User: The target is a DUF1330 domain-containing protein from Actinomycetota, and the binder is a 64-residue minibinder.

Target: MTGGITSNEDQTARLRKRAENSPGRPLVMLNINRYQSAIDFPDGEIYRAYMAAIQHSVGAVGGSVLWRAEVEGSVVGDLDGFHEVLAVWYPTHDAFLALPTADGAKEMFRYRRICVETAHIIELSDFSTPSV

Starting design: MTEEELVEKFREEANKIARNSKNREEFKEKVAKLKAKFTKKFKKLGVDLDDIEYIFEKVMWLEQ

Backbone model:
Amino acid sequence: MTGGITSNEDQTARLRKRAENSPGRPLVMLNINRYQSAIDFPDGEIYRAYMAAIQHSVGAVGGSVLWRAEVEGSVVGDLDGFHEVLAVWYPTHDAFLALPTADGAKEMFRYRRICVETAHIIELSDFSTPSV
Amino acid sequence: MTEEELVEKFREEANKIARNSKNREEFKEKVAKLKAKFTKKFKKLGVDLDDIEYIFEKVMWLEQ
């Protein structure tokens, strides 16, 4: 897959390998989202419902949305047209992998399909005390 | 064919599309056609439309 919203086989395999190798290690998933134009980001009711659904299901697996920030634009590189970045913390890889079956997940994925045009998810180590 | 077997077949086909598509537009087009095909198959098993879309979202979340 050359674009868009899903991981490829190699990305998924590496994620699962990290889960096996570090079963208790917390992590942050950095989400970079472009929303459908009809959603009226960030004020629309459907967008707000999607955020509530994310917080519910992420909470159900023990995770937390650490912060969300609107994208002002690219400074280096080309991510123009993306709207929002979310840092979502999970206590373990297994918690992240359980998200699709968490309480409320069906509704969360329904809103995601409506709201999200394009997404990237980047796994970061837990950085509660960054060294920089 | 059971629902689980059909889900796995959808996953295999989606992975092939992801590997073989040249760009995002081609990927979206081929996935839409795949979803239409599998929607008919899941309906024959009695799965309602909301559950079918949920299956697609779960599979497409992480390529498997």
């Amino acid at each position: 897959m050359t674009g868009g919203i899903t991981s490829n086989e190699d990305q998924t395999a590496r994620l699962r390998k990290r889960a096996e190798n570090s079963p208790g290690r917390p992590l942050v998933m950095l989400n970079i989202n472009r929303y459908q134009s009809a959603i009226d980001f960030p004020d629309g009711e459907i967008y707000r419902a999607y955020m509530a659904a994310i917080q519910h299901s992420v909470g159900a697996v023990g995770g937390s949305v650490l912060w969300r920030a609107e994208v002002e634009g690219s400074v280096v590189g080309d991510l123009d047209g993306f709207h929002e970045v979310l840092a979502v913390w999970y206590p373990t890889h297994d918690a992240f992998l359980a998200l699709p079956t968490a309480d409320g997940a069906k509704e969360m994925f329904r809103y995601r399909r409506i709201c999200v045009e394009t997404a990237h998810i980047i796994e970061l180590s837990d950085f509660s005390t960054p060294s920089v | 064919m059971t629902e689980e077997e059909l889900v796995e077949k959808f996953r295999e086909e989606a992975n092939k599309i992801a590997r073989n598509s040249k760009n995002r537009e081609e990927f979206k087009e081929k996935v839409a056609k795949l979803k239409a095909k599998f929607t008919k198959k899941f309906k024959k098993l009695g799965v309602d439309l909301d559950d079918i879309e949920y299956i697609f979202e779960k599979v497409m979340w992480l390529e498997q």

How does this design sit?

Expert: Mainly through its third helix. Binder Trp61 lies against target Phe96, Pro100, Phe109, Arg112 and Ile121, while binder Asp51 and Glu53 form salt bridges with target Lys106 and Arg113, respectively. All structures and effects here come from computed predictions and comparisons between them, not from measurements.

User: What does asparagine in place of the binder's Lys28 do?

Expert: Predicted binding is about the same, so the starting design stays. This second-helix lysine only grazes target Glu117, and asparagine finds no lasting partner.

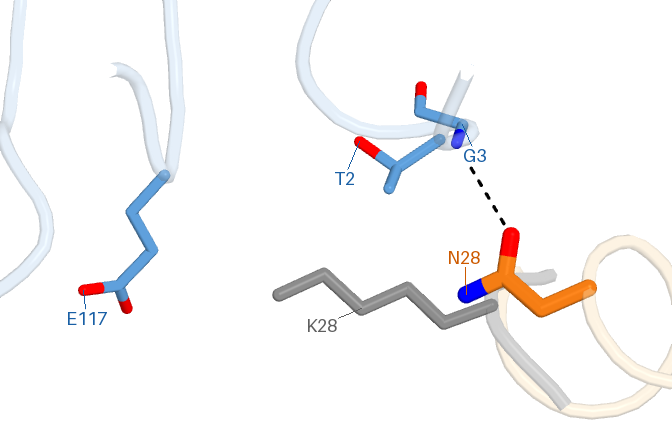
Asparagine (orange) in place of Lys28 (gray), with target Thr2, Gly3 and Glu117 (blue). Throughout, dashed lines are the polar contacts of just the one model drawn; the text goes by what most predictions agree on, which may be fewer bonds.

User: And phenylalanine in place of Trp61?

Expert: Predicted binding is stronger, making this the best design so far. Phenylalanine keeps tryptophan's packing partners and adds a backbone hydrogen bond with target Ser7, suggesting that the smaller ring fits this largely hydrophobic site better.

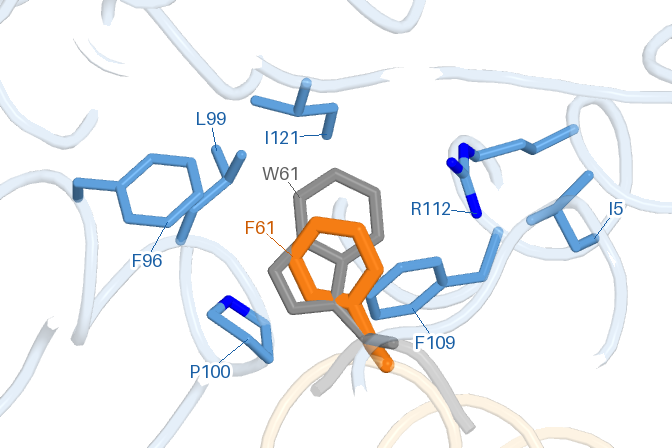
Phenylalanine in place of Trp61, with target Phe96, Pro100 and Phe109.

User: What about tyrosine in place of Ala18, with valine in place of Phe61?

Expert: That variant ranks far lower and is dropped. First-helix Ala18 had a backbone hydrogen bond with target Met1, and Phe61 occupied the hydrophobic site. The variant has no reliable placement, and the two effects cannot be separated here.

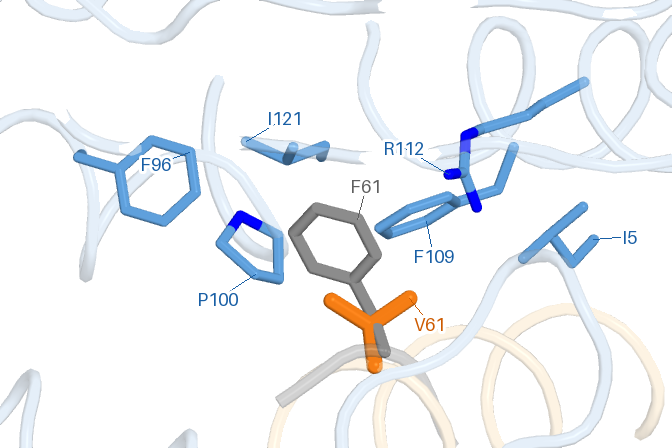
Valine in place of Phe61, overlaid on the earlier pose, with target Phe96 and Phe109.

User: Tyrosine in place of Phe27?

Expert: The modelled interaction holds level, and phenylalanine stays. Either ring rests against target Met1, Thr2 and Gly3 from the second helix, so the hydroxyl appears to add little.

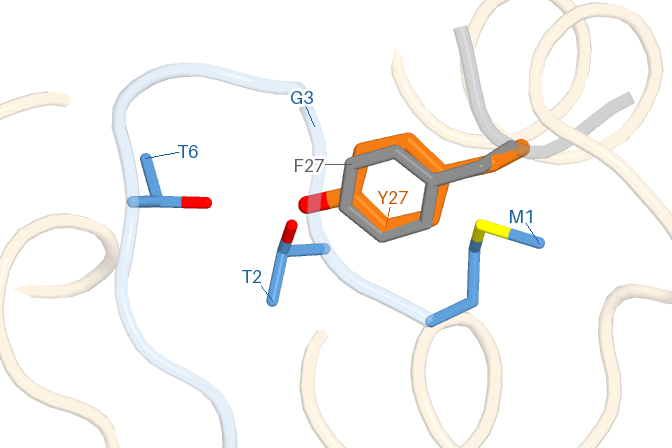
Tyrosine in place of Phe27, with target Met1, Thr2 and Gly3.

User: What does valine in place of Phe61 do alone?

Expert: It is predicted to destabilize the complex greatly, even without the change at 18, and is discarded. No dependable pose emerges. Valine is hydrophobic, but probably too short to span the surface the ring covers.

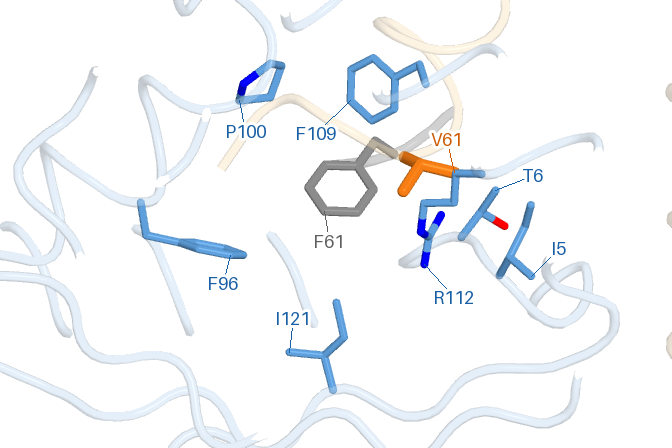
Valine in place of Phe61, overlaid on the earlier pose, with target Pro100 and Ile121.

User: Aspartate in place of Glu57?

Expert: The modelled interaction gets stronger, and this becomes the best design so far. Both acids lie against target Phe109 and Arg113 and form a salt bridge with the arginine, so the contacts don't explain the gain.

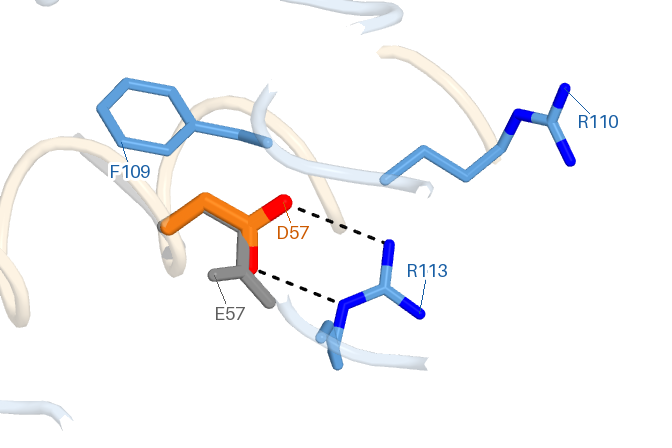
Aspartate in place of Glu57, with target Phe109, Arg110 and Arg113.

User: How about leucine in place of Lys41?

Expert: It ranks about the same and isn't kept. Neither side chain engages the target steadily from this second-helix position.

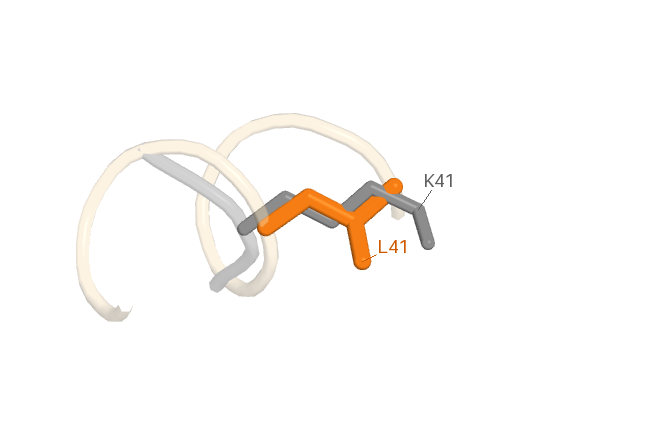
Leucine in place of Lys41, with no target residue near enough to draw.

User: Arginine in place of Glu63, with lysine in place of Gln64?

Expert: Predicted binding is much stronger, and both changes join the best design so far. In the binder's tail, Glu63 rested against target Asn8. Arg63 lies along target Ser7, Asn8 and Glu9, hydrogen-bonds to Ser7's backbone, and uses its own backbone to bond with target Thr12 and Arg16. Position 64 goes from brushing target Arg16 to brushing Glu9. A more positive tail may suit that acid, though neither change is tested alone.

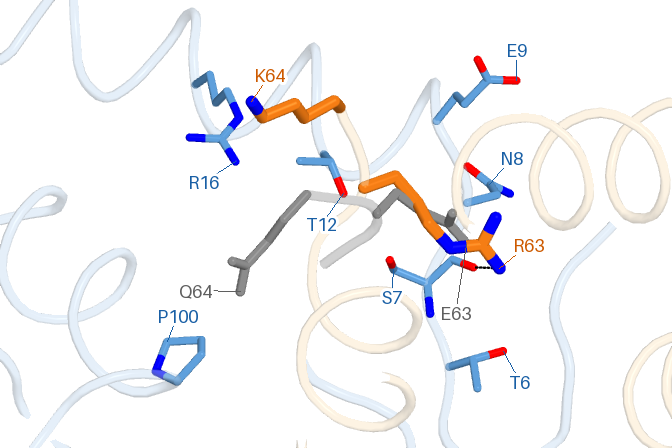
Arginine in place of Glu63 and lysine in place of Gln64, with target Ser7, Glu9 and Arg16.

User: Leucine in place of Phe27, with tryptophan in place of Phe61?

Expert: The modelled interaction gets weaker, so neither is kept. Both positions retain their packing partners, but backbone-to-backbone bonds vanish between binder Ala18 and target Met1, and between binder Met60 and target Ser7. Tryptophan ranked below phenylalanine earlier, though leucine may also contribute.

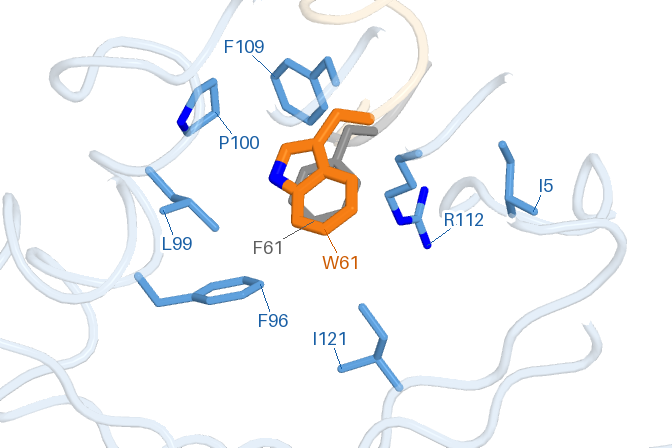
Tryptophan in place of Phe61, with target Phe96, Pro100 and Phe109.

User: What about glutamate in place of both Lys28 and Asp57?

Expert: Predicted binding is essentially unchanged, and the best design so far stands. Glu28 hydrogen-bonds to the backbone of target Gly4, which lysine only skimmed, while Glu57 keeps the bridge to target Arg113. The new bond might offset a cost at 57.

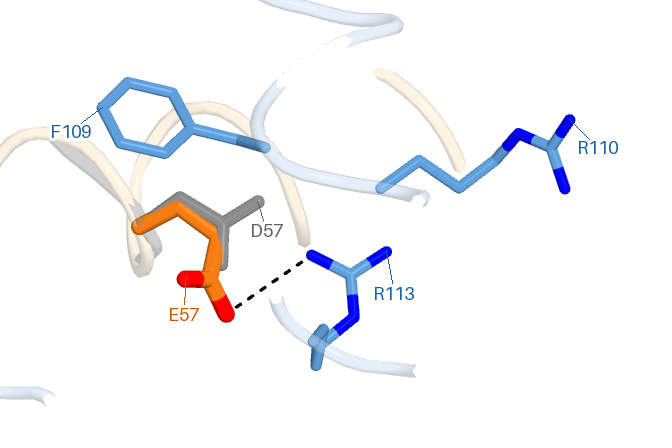
Glutamate in place of Asp57, with target Phe109 and Arg113.

User: Leucine in place of Asp51?

Expert: Predicted binding is far weaker, so aspartate stays. The variant cannot be placed with confidence. Leucine has no charge to pair with target Lys106, which suggests that this salt bridge matters.

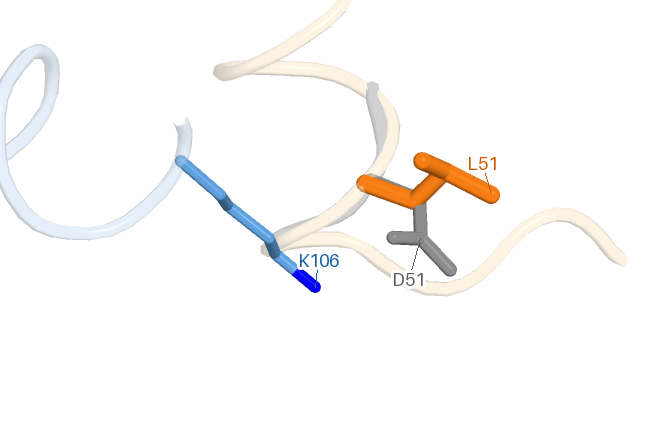
Leucine in place of Asp51, overlaid on the earlier pose, with target Lys106.

User: And glutamine in place of Asp57?

Expert: This variant ranks much lower and is set aside. Its pose is uncertain. A neutral amide can form hydrogen bonds but cannot replace the salt bridge to target Arg113, a likely reason for the drop.

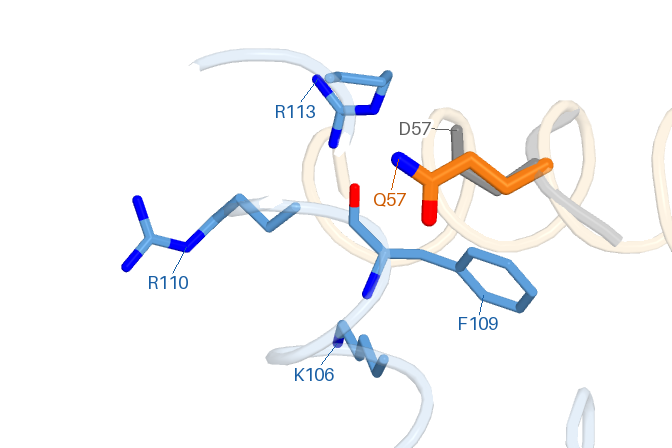
Glutamine in place of Asp57, overlaid on the earlier pose, with target Phe109 and Arg113.

User: Glutamate in place of Asp57, with phenylalanine in place of Leu62?

Expert: Together they are predicted to destabilize the complex sharply, and neither carries forward. In the tail, Phe62 adds target Leu15 and Phe96 to leucine's partners, Thr12, Leu97 and Pro100. Glu57 keeps its bridge to target Arg113 but loses its packing there, and binder Ala18 loses its bond with target Met1. The bulkier pair may shift the binder, though neither change can be blamed alone.

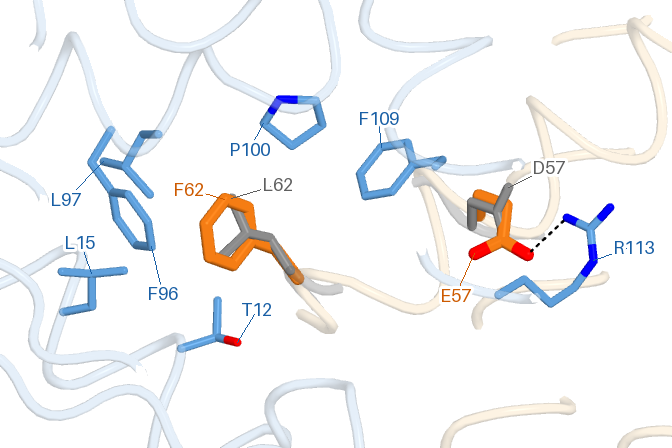
Phenylalanine in place of Leu62 and glutamate in place of Asp57, with target Leu15, Phe96 and Arg113.

User: Tyrosine in place of Phe61?

Expert: Predicted binding is weaker, so phenylalanine remains. The ring keeps its neighbours, but binder Met60 loses a hydrogen bond to target Ser7, as does binder Arg63 to target Arg16. Accommodating the hydroxyl may nudge the nearby backbone.

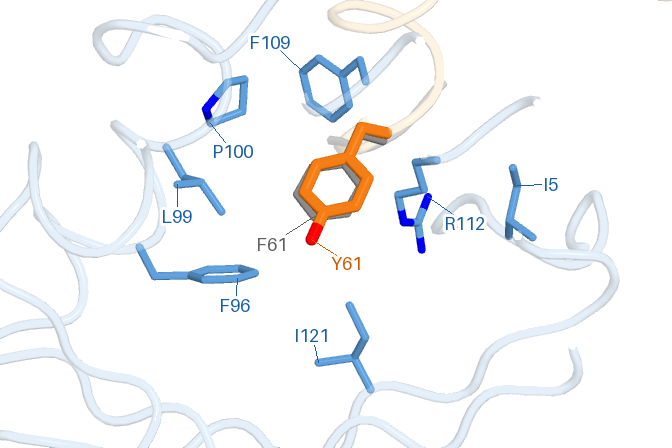
Tyrosine in place of Phe61, with target Phe96, Phe109 and Ile121.

User: How about isoleucine in place of Asp57?

Expert: The modelled interaction gets much weaker, and the change is dropped. There is no trustworthy pose. As with glutamine, losing the charge that pairs with target Arg113 is a plausible cause.

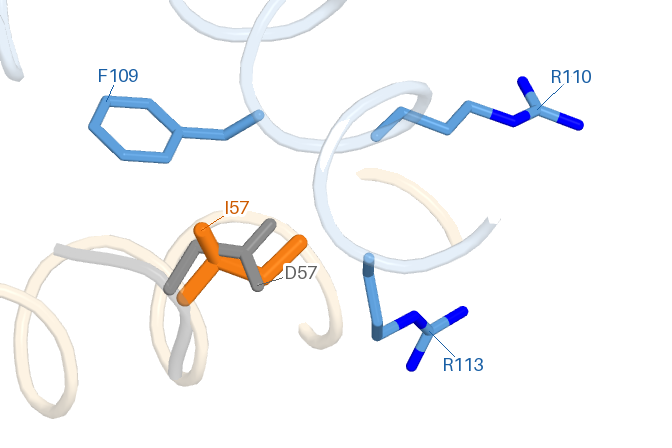
Isoleucine in place of Asp57, with target Phe109, Arg110 and Arg113.

User: Aspartate in place of Phe61?

Expert: It ranks far lower and is not adopted. The binder has no convincing placement, probably because a small charged group cannot replace a ring against target Phe96, Phe109 and Ile121, even with Arg112 nearby.

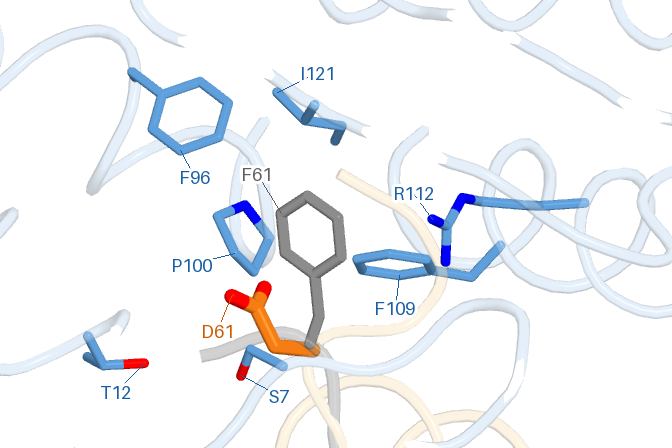
Aspartate in place of Phe61, overlaid on the earlier pose, with target Phe96, Phe109 and Arg112.

User: Which design is best overall?

Expert: The one carrying Asp57, Phe61, Arg63 and Lys64. It ranks far higher than the start, and its interface is confidently predicted.

Final design: MTEEELVEKFREEANKIARNSKNREEFKEKVAKLKAKFTKKFKKLGVDLDDIEYIFDKVMFLRK

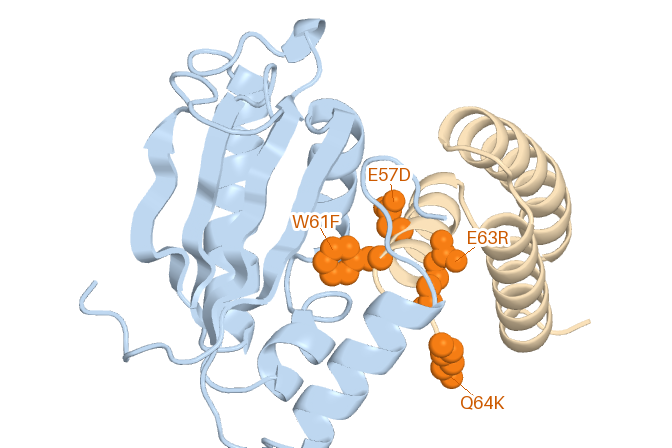
The final complex, with the target pale blue, the binder pale orange and the changed side chains as orange spheres.

User: What does this target want from a binder?

Expert: The predictions favor a helix that offers a ring to the hydrophobic site and acids to the basic residues beside it. At binder position 61, phenylalanine does better than tryptophan or tyrosine, and far better than valine or aspartate. Binder Asp51 pairs with target Lys106, and Glu53 and Asp57 with target Arg113. Uncharged replacements at 51 or 57 are best avoided, and aspartate outranks glutamate at 57 when compared alone. Binder Tyr54 also lies against target Lys106 and Phe109, though no variant probes it.

In the tail, they favor Arg63 with Lys64 near target Glu9, and disfavor phenylalanine at 62 combined with glutamate at 57. The single changes tried at binder positions 27, 28 and 41 make little predicted difference.